Design review of an antibody Fv against a PRC-barrel protein

The target is a PRC-barrel domain-containing protein from a Euryarchaeota archaeon.

Target sequence: MPPITFSKDLLGRNVLDAASDVLGTLENIELDISTGHILSLCVKAAPDIDVEALPWPTGASGVVLVPLEAVEKVTSAIHLNV

Starting Fv, its heavy and light chains each numbered sequentially: VH: QVQLVQSGAEVKKPGSSVKVSCKASGGTFSRDVISWVRQAPGQGLEWMGWILVSKGITNYAQKFQGRVIITADESSNTAYMELNSLKSEDTAVYYCAKPENSSGRSLLLALGLPLAIWGQGTMVTVSS VL: DIVLTQTPLSLPVSLGDQASISCRSSQSSEYFNPSKQLHWYLQKPGQSPKLLIYKASNRASGVPDRFSGSGSGTDFTLKISRVEAEDLGVYFCSQENPLFEITFGAGTKLELK

Here is the predicted structure of the unmutated complex.
């Protein structure tokens, strides 16, 4: 993967937990418009994941807001460190 | 009934190492997250780290980074905590603890559960 | 790092009293729901800690209904409506950060006057 990419190229990628199990797919990226800093990944959870059981904020139905600090690396998938 | 049974008390000299075991029985181990928590005499609880058993992935508290090694052996349903370069201030009871077993399909859901099951504790005394 | 501040550190009571224990978190709720990660434990003398309340307000299995937890944001409270002898010991709050690293409060010792 190149060291720089566009956010559009990340959309739809699988988001994997530290055990390499699928949490869901990247639907959007949340940023602070006043600073331009990326805050979180908006992840559409896999159908068998109850997002209300996760400690992270939730968005629209089935979406969890994964903090950027939880991202370990990006390949063809987005890998979490938890 | 899920139980965590720890190895017996140890007396160690400064500069040495200790390895405490924590055997899980009465449940499934492979999807477990095992935390290690210590308590110095008369003091509060201090989290040292956790291990995701199936993948051997660890997270250590910054204070212990470089001195603690947490491992797990699925074949024996046993987790281990090794603390190196022991000092007198490492004298404490060392606990293993885990969330209640779940049939959850995501290990993140296990990390999100509180520590419902605790071992009996292992006293480690560091003295000359 | 999270700092959990428990007050009081010592709470002398008579049996039958109502008791209230506070836990204040330094963790912001901007990117994280701290009440989902705030738990309470009781450690009786000579015993391992025991889970009482998880996710701020949910009683663990087997915990009597005289125990209740409440709070949101940074301020959390554990209440015991009528203290019994078996309730004596040290109460700890805990909280995980967004990466599931655990912090414990210093503890509140519930003891007879």

All structures and binding effects described here are predictions, and none has been measured.

The first step puts glutamate in place of heavy Leu107 in CDR-H3 and isoleucine in place of light Lys55 in CDR-L2, and ranks far worse than the start. Leu107 rests against target Ala19, while Lys55 only grazes target Ala53. The variant cannot be placed reliably. A carboxylate near target Asp17 and Asp21 may be repelled, though neither edit is tested alone.

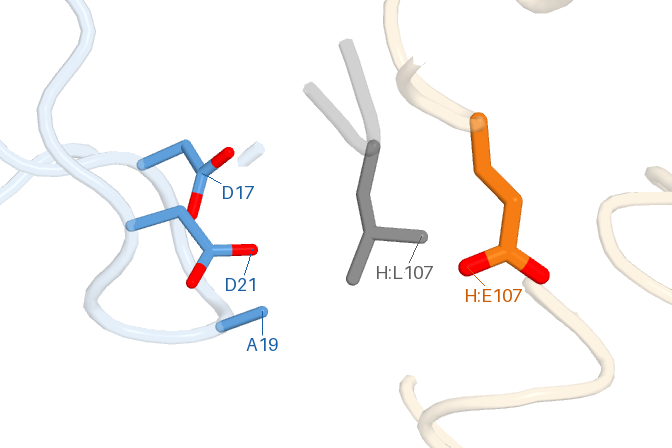
Glutamate in place of heavy Leu107 near target Asp17, Ala19 and Asp21, with the old side chain gray, the new orange and the target blue. Throughout, dashed lines are the polar contacts of just the one model drawn; some don't hold up in repeat predictions, and the text doesn't count them.

Arginine in place of heavy Leu108, with phenylalanine in place of heavy Leu109, is far inferior by the score. Leu108 nestles among target Asp17, Leu23, Trp56 and Val82, and Leu109 meets target Ala53 and Leu54. No dependable pose emerges, perhaps because this largely nonpolar patch resists the added charge or bulk.

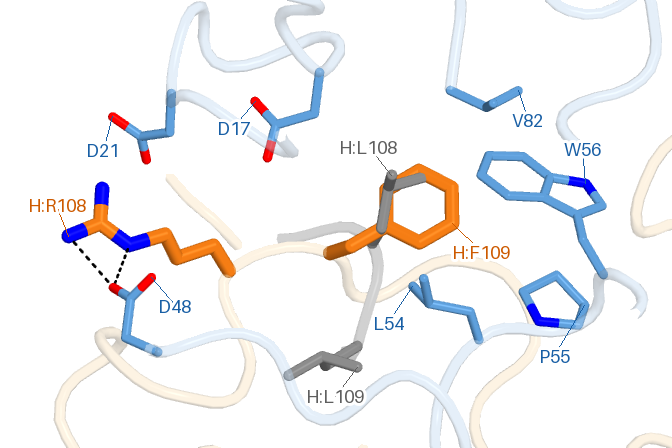
Arginine and phenylalanine in place of heavy Leu108 and Leu109, near target Asp17, Leu54 and Trp56.

Threonine in place of light Leu99 in CDR-L3 ranks worse. The leucine lies against target Glu69 and Ala70. Threonine may be too short to cover them, but the variant's placement is uncertain.

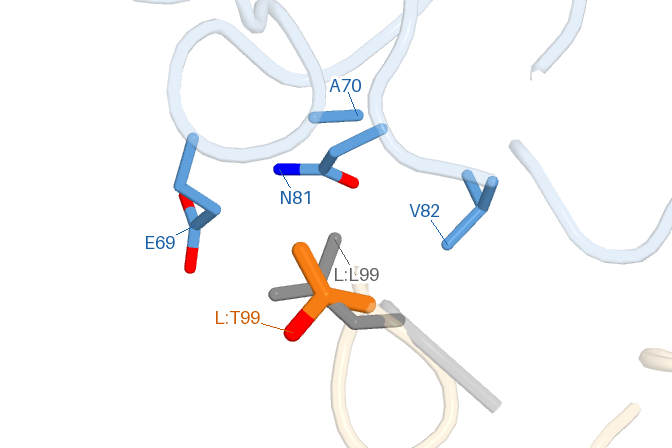
Threonine in place of light Leu99, near target Glu69 and Ala70.

The next step puts aspartate in place of heavy Arg31 in CDR-H1, glycine in place of heavy Leu111 in CDR-H3 and phenylalanine in place of light Tyr31 in CDR-L1. It ranks worse, so the start remains the incumbent. The original residues respectively form a salt bridge with target Asp21, cover target Val82 and touch target Leu39. Charge reversal or lost packing could each hurt, and no trustworthy pose separates them.

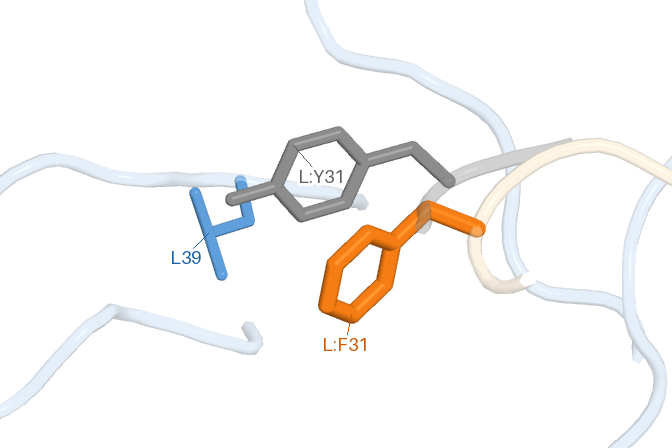
Phenylalanine in place of light Tyr31, laid onto the earlier design's pose beside target Leu39.

Leucine in place of light Glu96 in CDR-L3 ranks better and becomes the incumbent. The glutamate has no stable contact, and the leucine only brushes target Pro55. Elsewhere, heavy-chain packing grows around target Ala18, Ala19 and Asp21, while heavy Leu109 loosens and heavy Ser106 loses its hydrogen bond to target Asp17. Removing a negative charge near an acidic target may matter more than the new contact.

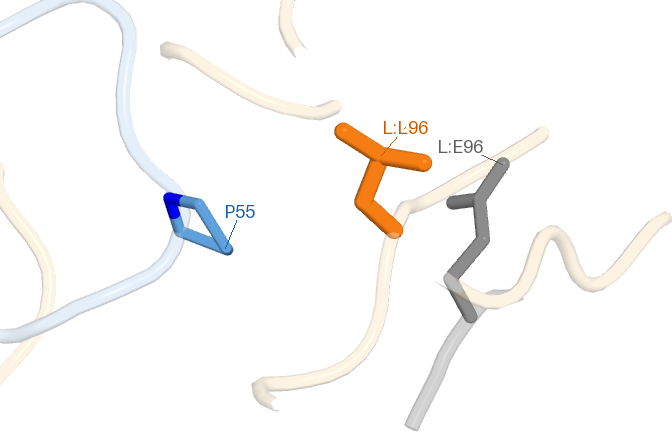
Leucine in place of light Glu96, beside target Pro55.

Tyrosine in place of light Phe32 in CDR-L1, with arginine in place of light Pro98 in CDR-L3, is superior by the score, and both are kept. Either ring lies on target Pro55. Arg98 preserves the backbone hydrogen bond to target Trp56, packs against target Pro67 and Glu69, and forms a salt bridge with the latter. That charge pair is a plausible contributor, although the edits are not separated.

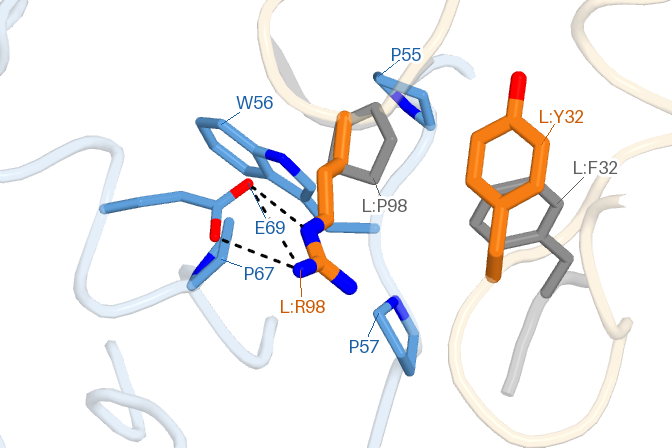
Tyrosine and arginine in place of light Phe32 and Pro98, near target Pro55, Trp56, Pro67 and Glu69.

With threonine in place of heavy Leu109, phenylalanine in place of light Tyr32 and tyrosine in place of light Gln37, the design ranks far worse. Thr109 settles on target Ala53, but Phe32 loosens from target Pro55. In CDR-L1, Gln37's hydrogen bond to the target's Ala53 backbone gives way to one from Tyr37 to target Leu54, and light Lys36 loses its salt bridge with target Glu52. Other hydrogen bonds appear, so the contacts do not explain so large a drop.

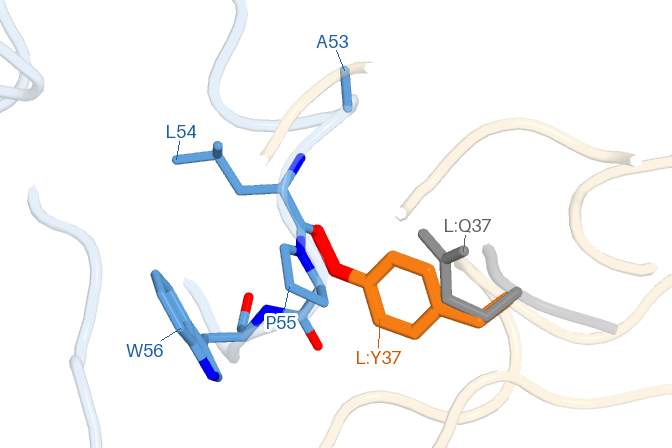
Tyrosine in place of light Gln37, near target Ala53, Leu54 and Pro55.

Threonine in place of heavy Leu109, arginine in place of light Tyr32 and isoleucine in place of light Phe100 in CDR-L3 together rank worse. Thr109 makes only glancing contacts, like the leucine, and Ile100 still covers target Pro55, Trp56 and Val82. Arg32 gives up the ring's packing on target Pro55, and light Leu99 leaves target Glu69 and Ala70. Either loss could matter.

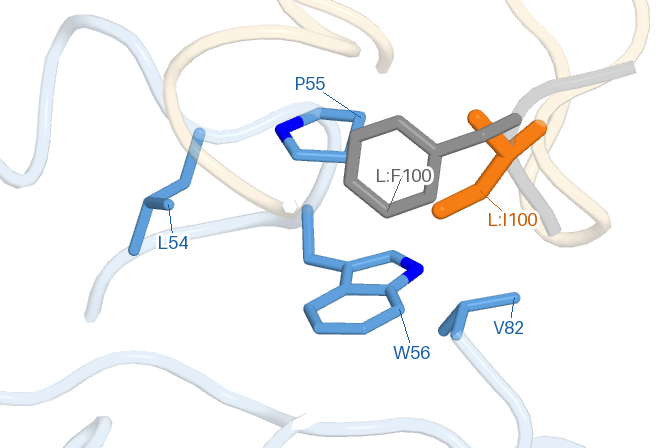
Isoleucine in place of light Phe100, near target Pro55, Trp56 and Val82.

Isoleucine in place of heavy Leu108 and asparagine in place of heavy Leu109 rank better, giving a new incumbent. Ile108 stays against target Asp17, Leu23 and Trp56, loses target Val82, and adds a hydrogen bond from its backbone to Asp17. Asn109 replaces loose contacts with packing on target Ile49 and a hydrogen bond to the target's Asp50 backbone. Light Lys55 gains a salt bridge with that aspartate as light Lys36 loses its own with target Glu52. An amide may suit this exposed backbone better than leucine does.

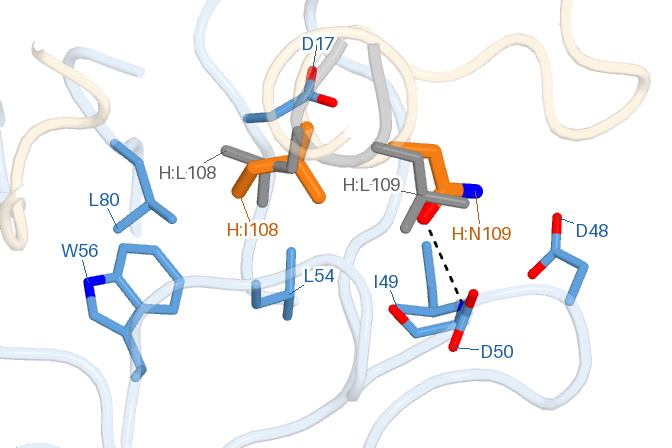
Isoleucine and asparagine in place of heavy Leu108 and Leu109, near target Asp17, Ile49, Asp50 and Trp56.

Next come alanine in place of heavy Val53 in CDR-H2, leucine in place of light Glu30 in CDR-L1 and arginine in place of light Leu99. The result is superior by the score, and all three carry forward. The first two positions make no lasting contact before or after. Arg99 trades packing on target Glu69 and Ala70 for a salt bridge with Glu69, and CDR-L1 gains contacts with target Thr58, Gly59 and Leu65. Both light edits make the antibody more positive, which may help.

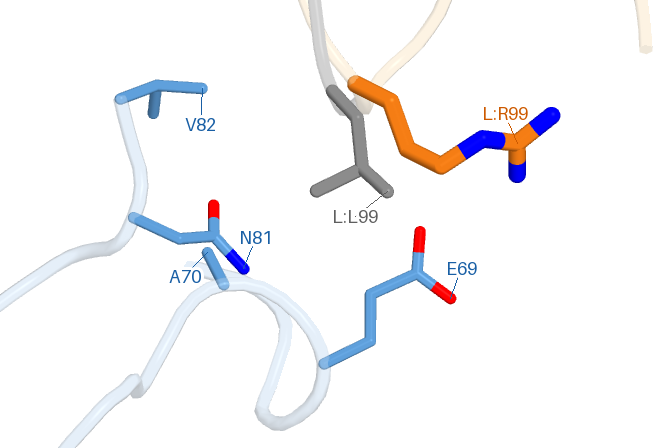
Arginine in place of light Leu99, near target Glu69 and Ala70.

Leucine in place of heavy Arg31 and phenylalanine in place of light Tyr31 leave the ranking about level, and the incumbent stays. The salt bridge with target Asp21 disappears, as does Tyr31's packing on target Pro57 and Leu65. These contacts seem dispensable here, perhaps partly because light Tyr32 takes over at Pro57.

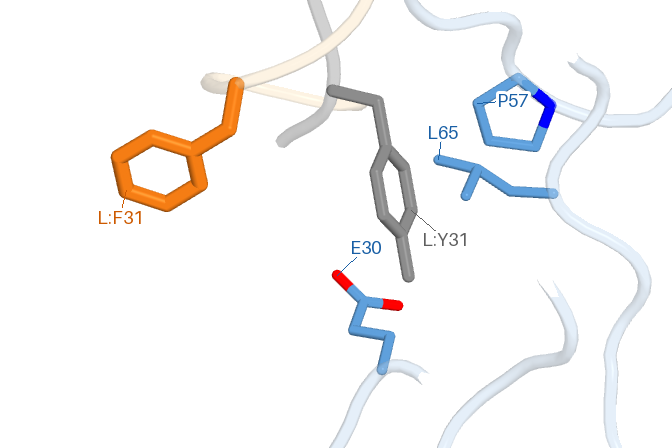
Phenylalanine in place of light Tyr31, near target Pro57 and Leu65.

Glycine in place of heavy Ser106 in CDR-H3, with histidine in place of light Ser35 in CDR-L1, ranks about the same and is not kept. Ser106's packing on target Asp21 fades, and His35 lacks the serine's hydrogen bond to the target's Leu54 backbone and its contact with target Pro55. Broader packing by heavy Ile108 may compensate.

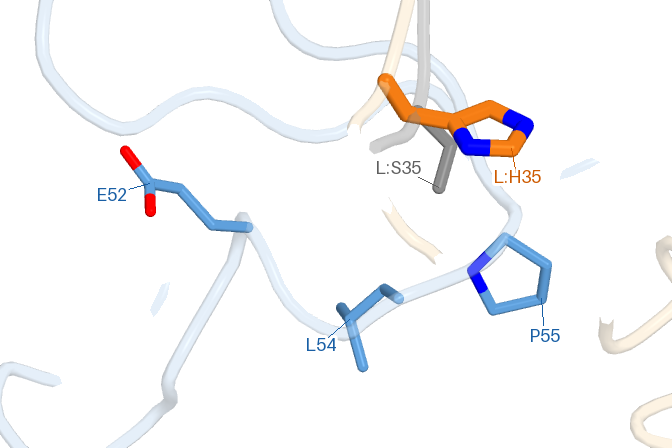
Histidine in place of light Ser35, near target Glu52, Leu54 and Pro55.

Leucine in place of heavy Gly112 in CDR-H3, valine in place of light Gln27 in CDR-L1 and methionine in place of light Phe100 rank better and are adopted. Where glycine scarcely reaches target Ala53, Leu112 packs against both Ala53 and Leu54. Met100 keeps target Pro55, Trp56 and Val82 but releases Leu54, and Val27 loses a faint touch on Pro55. Heavy Leu111 gains packing on target Val82, while CDR-L1 lets go of target Thr58 and Leu65. Fuller nonpolar packing at the centre may explain the gain, though no edit is isolated.

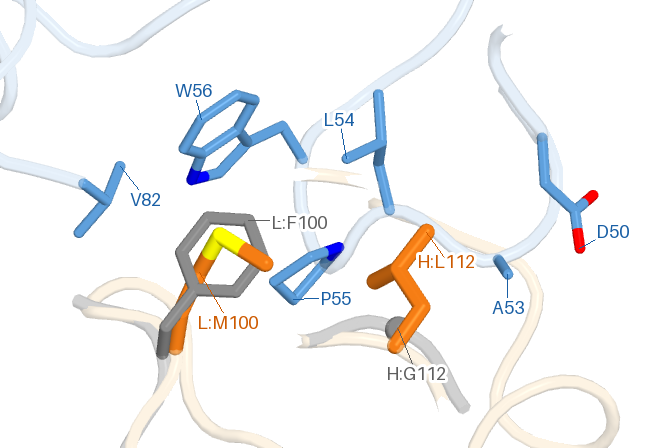
Leucine in place of heavy Gly112 and methionine in place of light Phe100, near target Ala53, Leu54, Pro55 and Trp56.

Phenylalanine in place of both light Tyr32 and light Arg98 roughly ties with the incumbent, which stands. Phe32 holds target Pro55 but loses target Trp56. Phe98 forfeits the salt bridge with target Glu69 yet keeps the backbone hydrogen bond to Trp56, suggesting that the charge pair is not essential in this design.

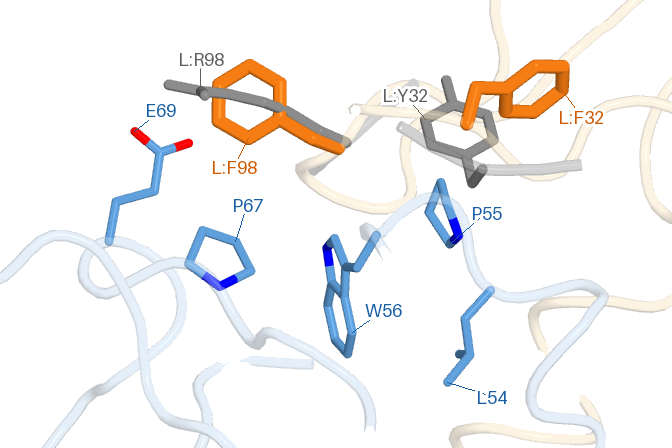
Phenylalanine in place of light Tyr32 and Arg98, near target Pro55, Trp56 and Glu69.

Tryptophan in place of heavy Ile108, with tyrosine in place of light Arg99, is far inferior by the score. Trp108 reaches further, to target Leu23, Ile49 and Leu80, but loses the backbone hydrogen bond to target Asp17, and other heavy-chain contacts with target Ala19 and Asp21 vanish. Tyr99 leans on target Glu69, which Arg99 by now only skims. The bulky indole may push CDR-H3 off the target's Asp17 loop.

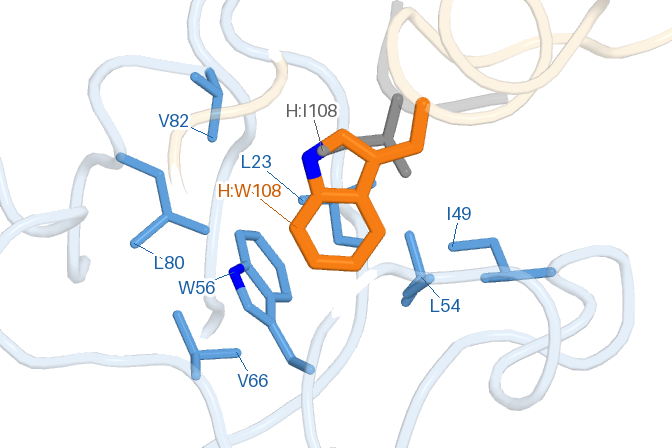
Tryptophan in place of heavy Ile108, near target Leu23, Ile49, Leu54, Trp56 and Leu80.

Asparagine in place of heavy Leu107 and arginine in place of light Lys36 in CDR-L1 rank worse. Leu107 spans target Asp17, Ala18, Ala19 and Val82. Of these, Asn107 keeps only Ala19, and it adds a hydrogen bond to target Asp21 while losing the backbone one to Asp17. Arg36 retains the lysine's packing on target Glu52 and Ala53 and bonds to Glu52's backbone, so the missing leucine seems the likelier cause.

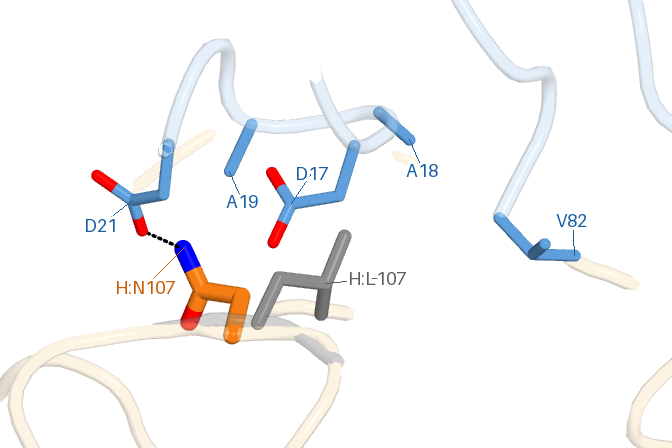
Asparagine in place of heavy Leu107, near target Asp17, Ala19, Asp21 and Val82.

Tyrosine in place of heavy Leu111 is inferior by the score. Both side chains lie against target Val82, so the contacts offer no explanation, though the larger, more polar ring may fit less well.

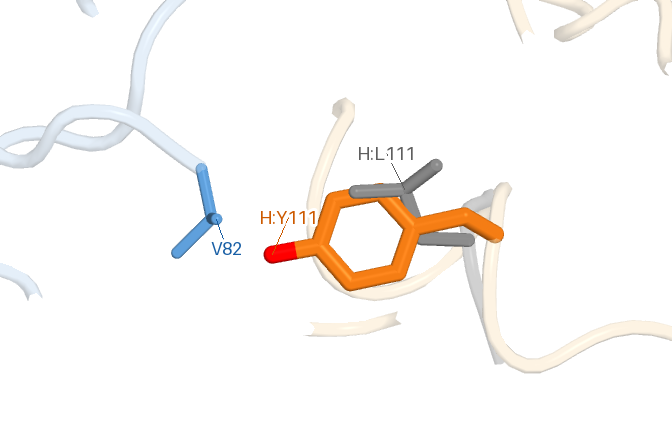
Tyrosine in place of heavy Leu111, beside target Val82.

The best design overall carries heavy Ala53, Ile108, Asn109 and Leu112, with light Val27, Leu30, Tyr32, Leu96, Arg98, Arg99 and Met100. It ranks far better than the start, and its interface is predicted with confidence.

Final sequence: VH: QVQLVQSGAEVKKPGSSVKVSCKASGGTFSRDVISWVRQAPGQGLEWMGWILASKGITNYAQKFQGRVIITADESSNTAYMELNSLKSEDTAVYYCAKPENSSGRSLINALLLPLAIWGQGTMVTVSS VL: DIVLTQTPLSLPVSLGDQASISCRSSVSSLYYNPSKQLHWYLQKPGQSPKLLIYKASNRASGVPDRFSGSGSGTDFTLKISRVEAEDLGVYFCSQLNRRMEITFGAGTKLELK

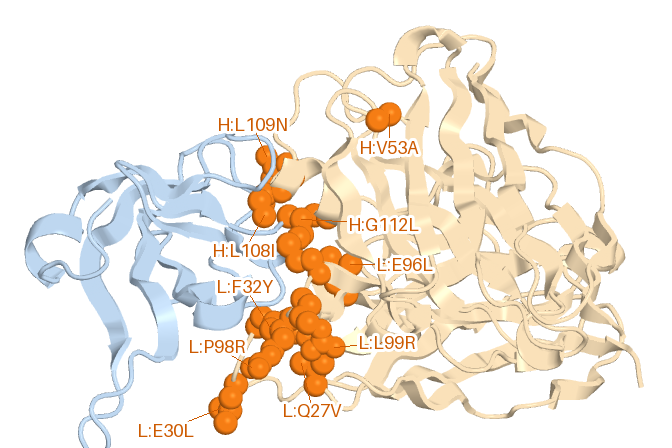
The final complex, with the target pale blue, the antibody pale orange and the side chains that differ from the start as orange spheres.

The predictions favor nonpolar cover over target Ala53 to Trp56 and Val82. It comes from medium-sized aliphatic side chains at heavy 107, 108, 111 and 112, an aromatic ring at light 32, and hydrophobic residues at light 96 and 100. Only leucine at light 96 is shown to help by itself, as the other gains come from grouped edits.

Around that core, the models favor hydrogen bonds involving backbone: from heavy 107 and 108 to target Asp17, from light 98 to target Trp56, and from the amides of heavy Asn109 and light Gln37 to the target's Asp48 to Ala53 stretch. Positive residues suit the acidic rim, although the salt bridges from heavy 31 and light 98 appear replaceable. The predictions argue against acidic or polar residues at heavy 107, arginine or tryptophan at heavy 108, glycine or tyrosine at heavy 111, tyrosine at light 37, glutamate at light 96 and threonine at light 99. Of these warnings, only tyrosine at heavy 111 and those for light 96 and 99 rest on single edits.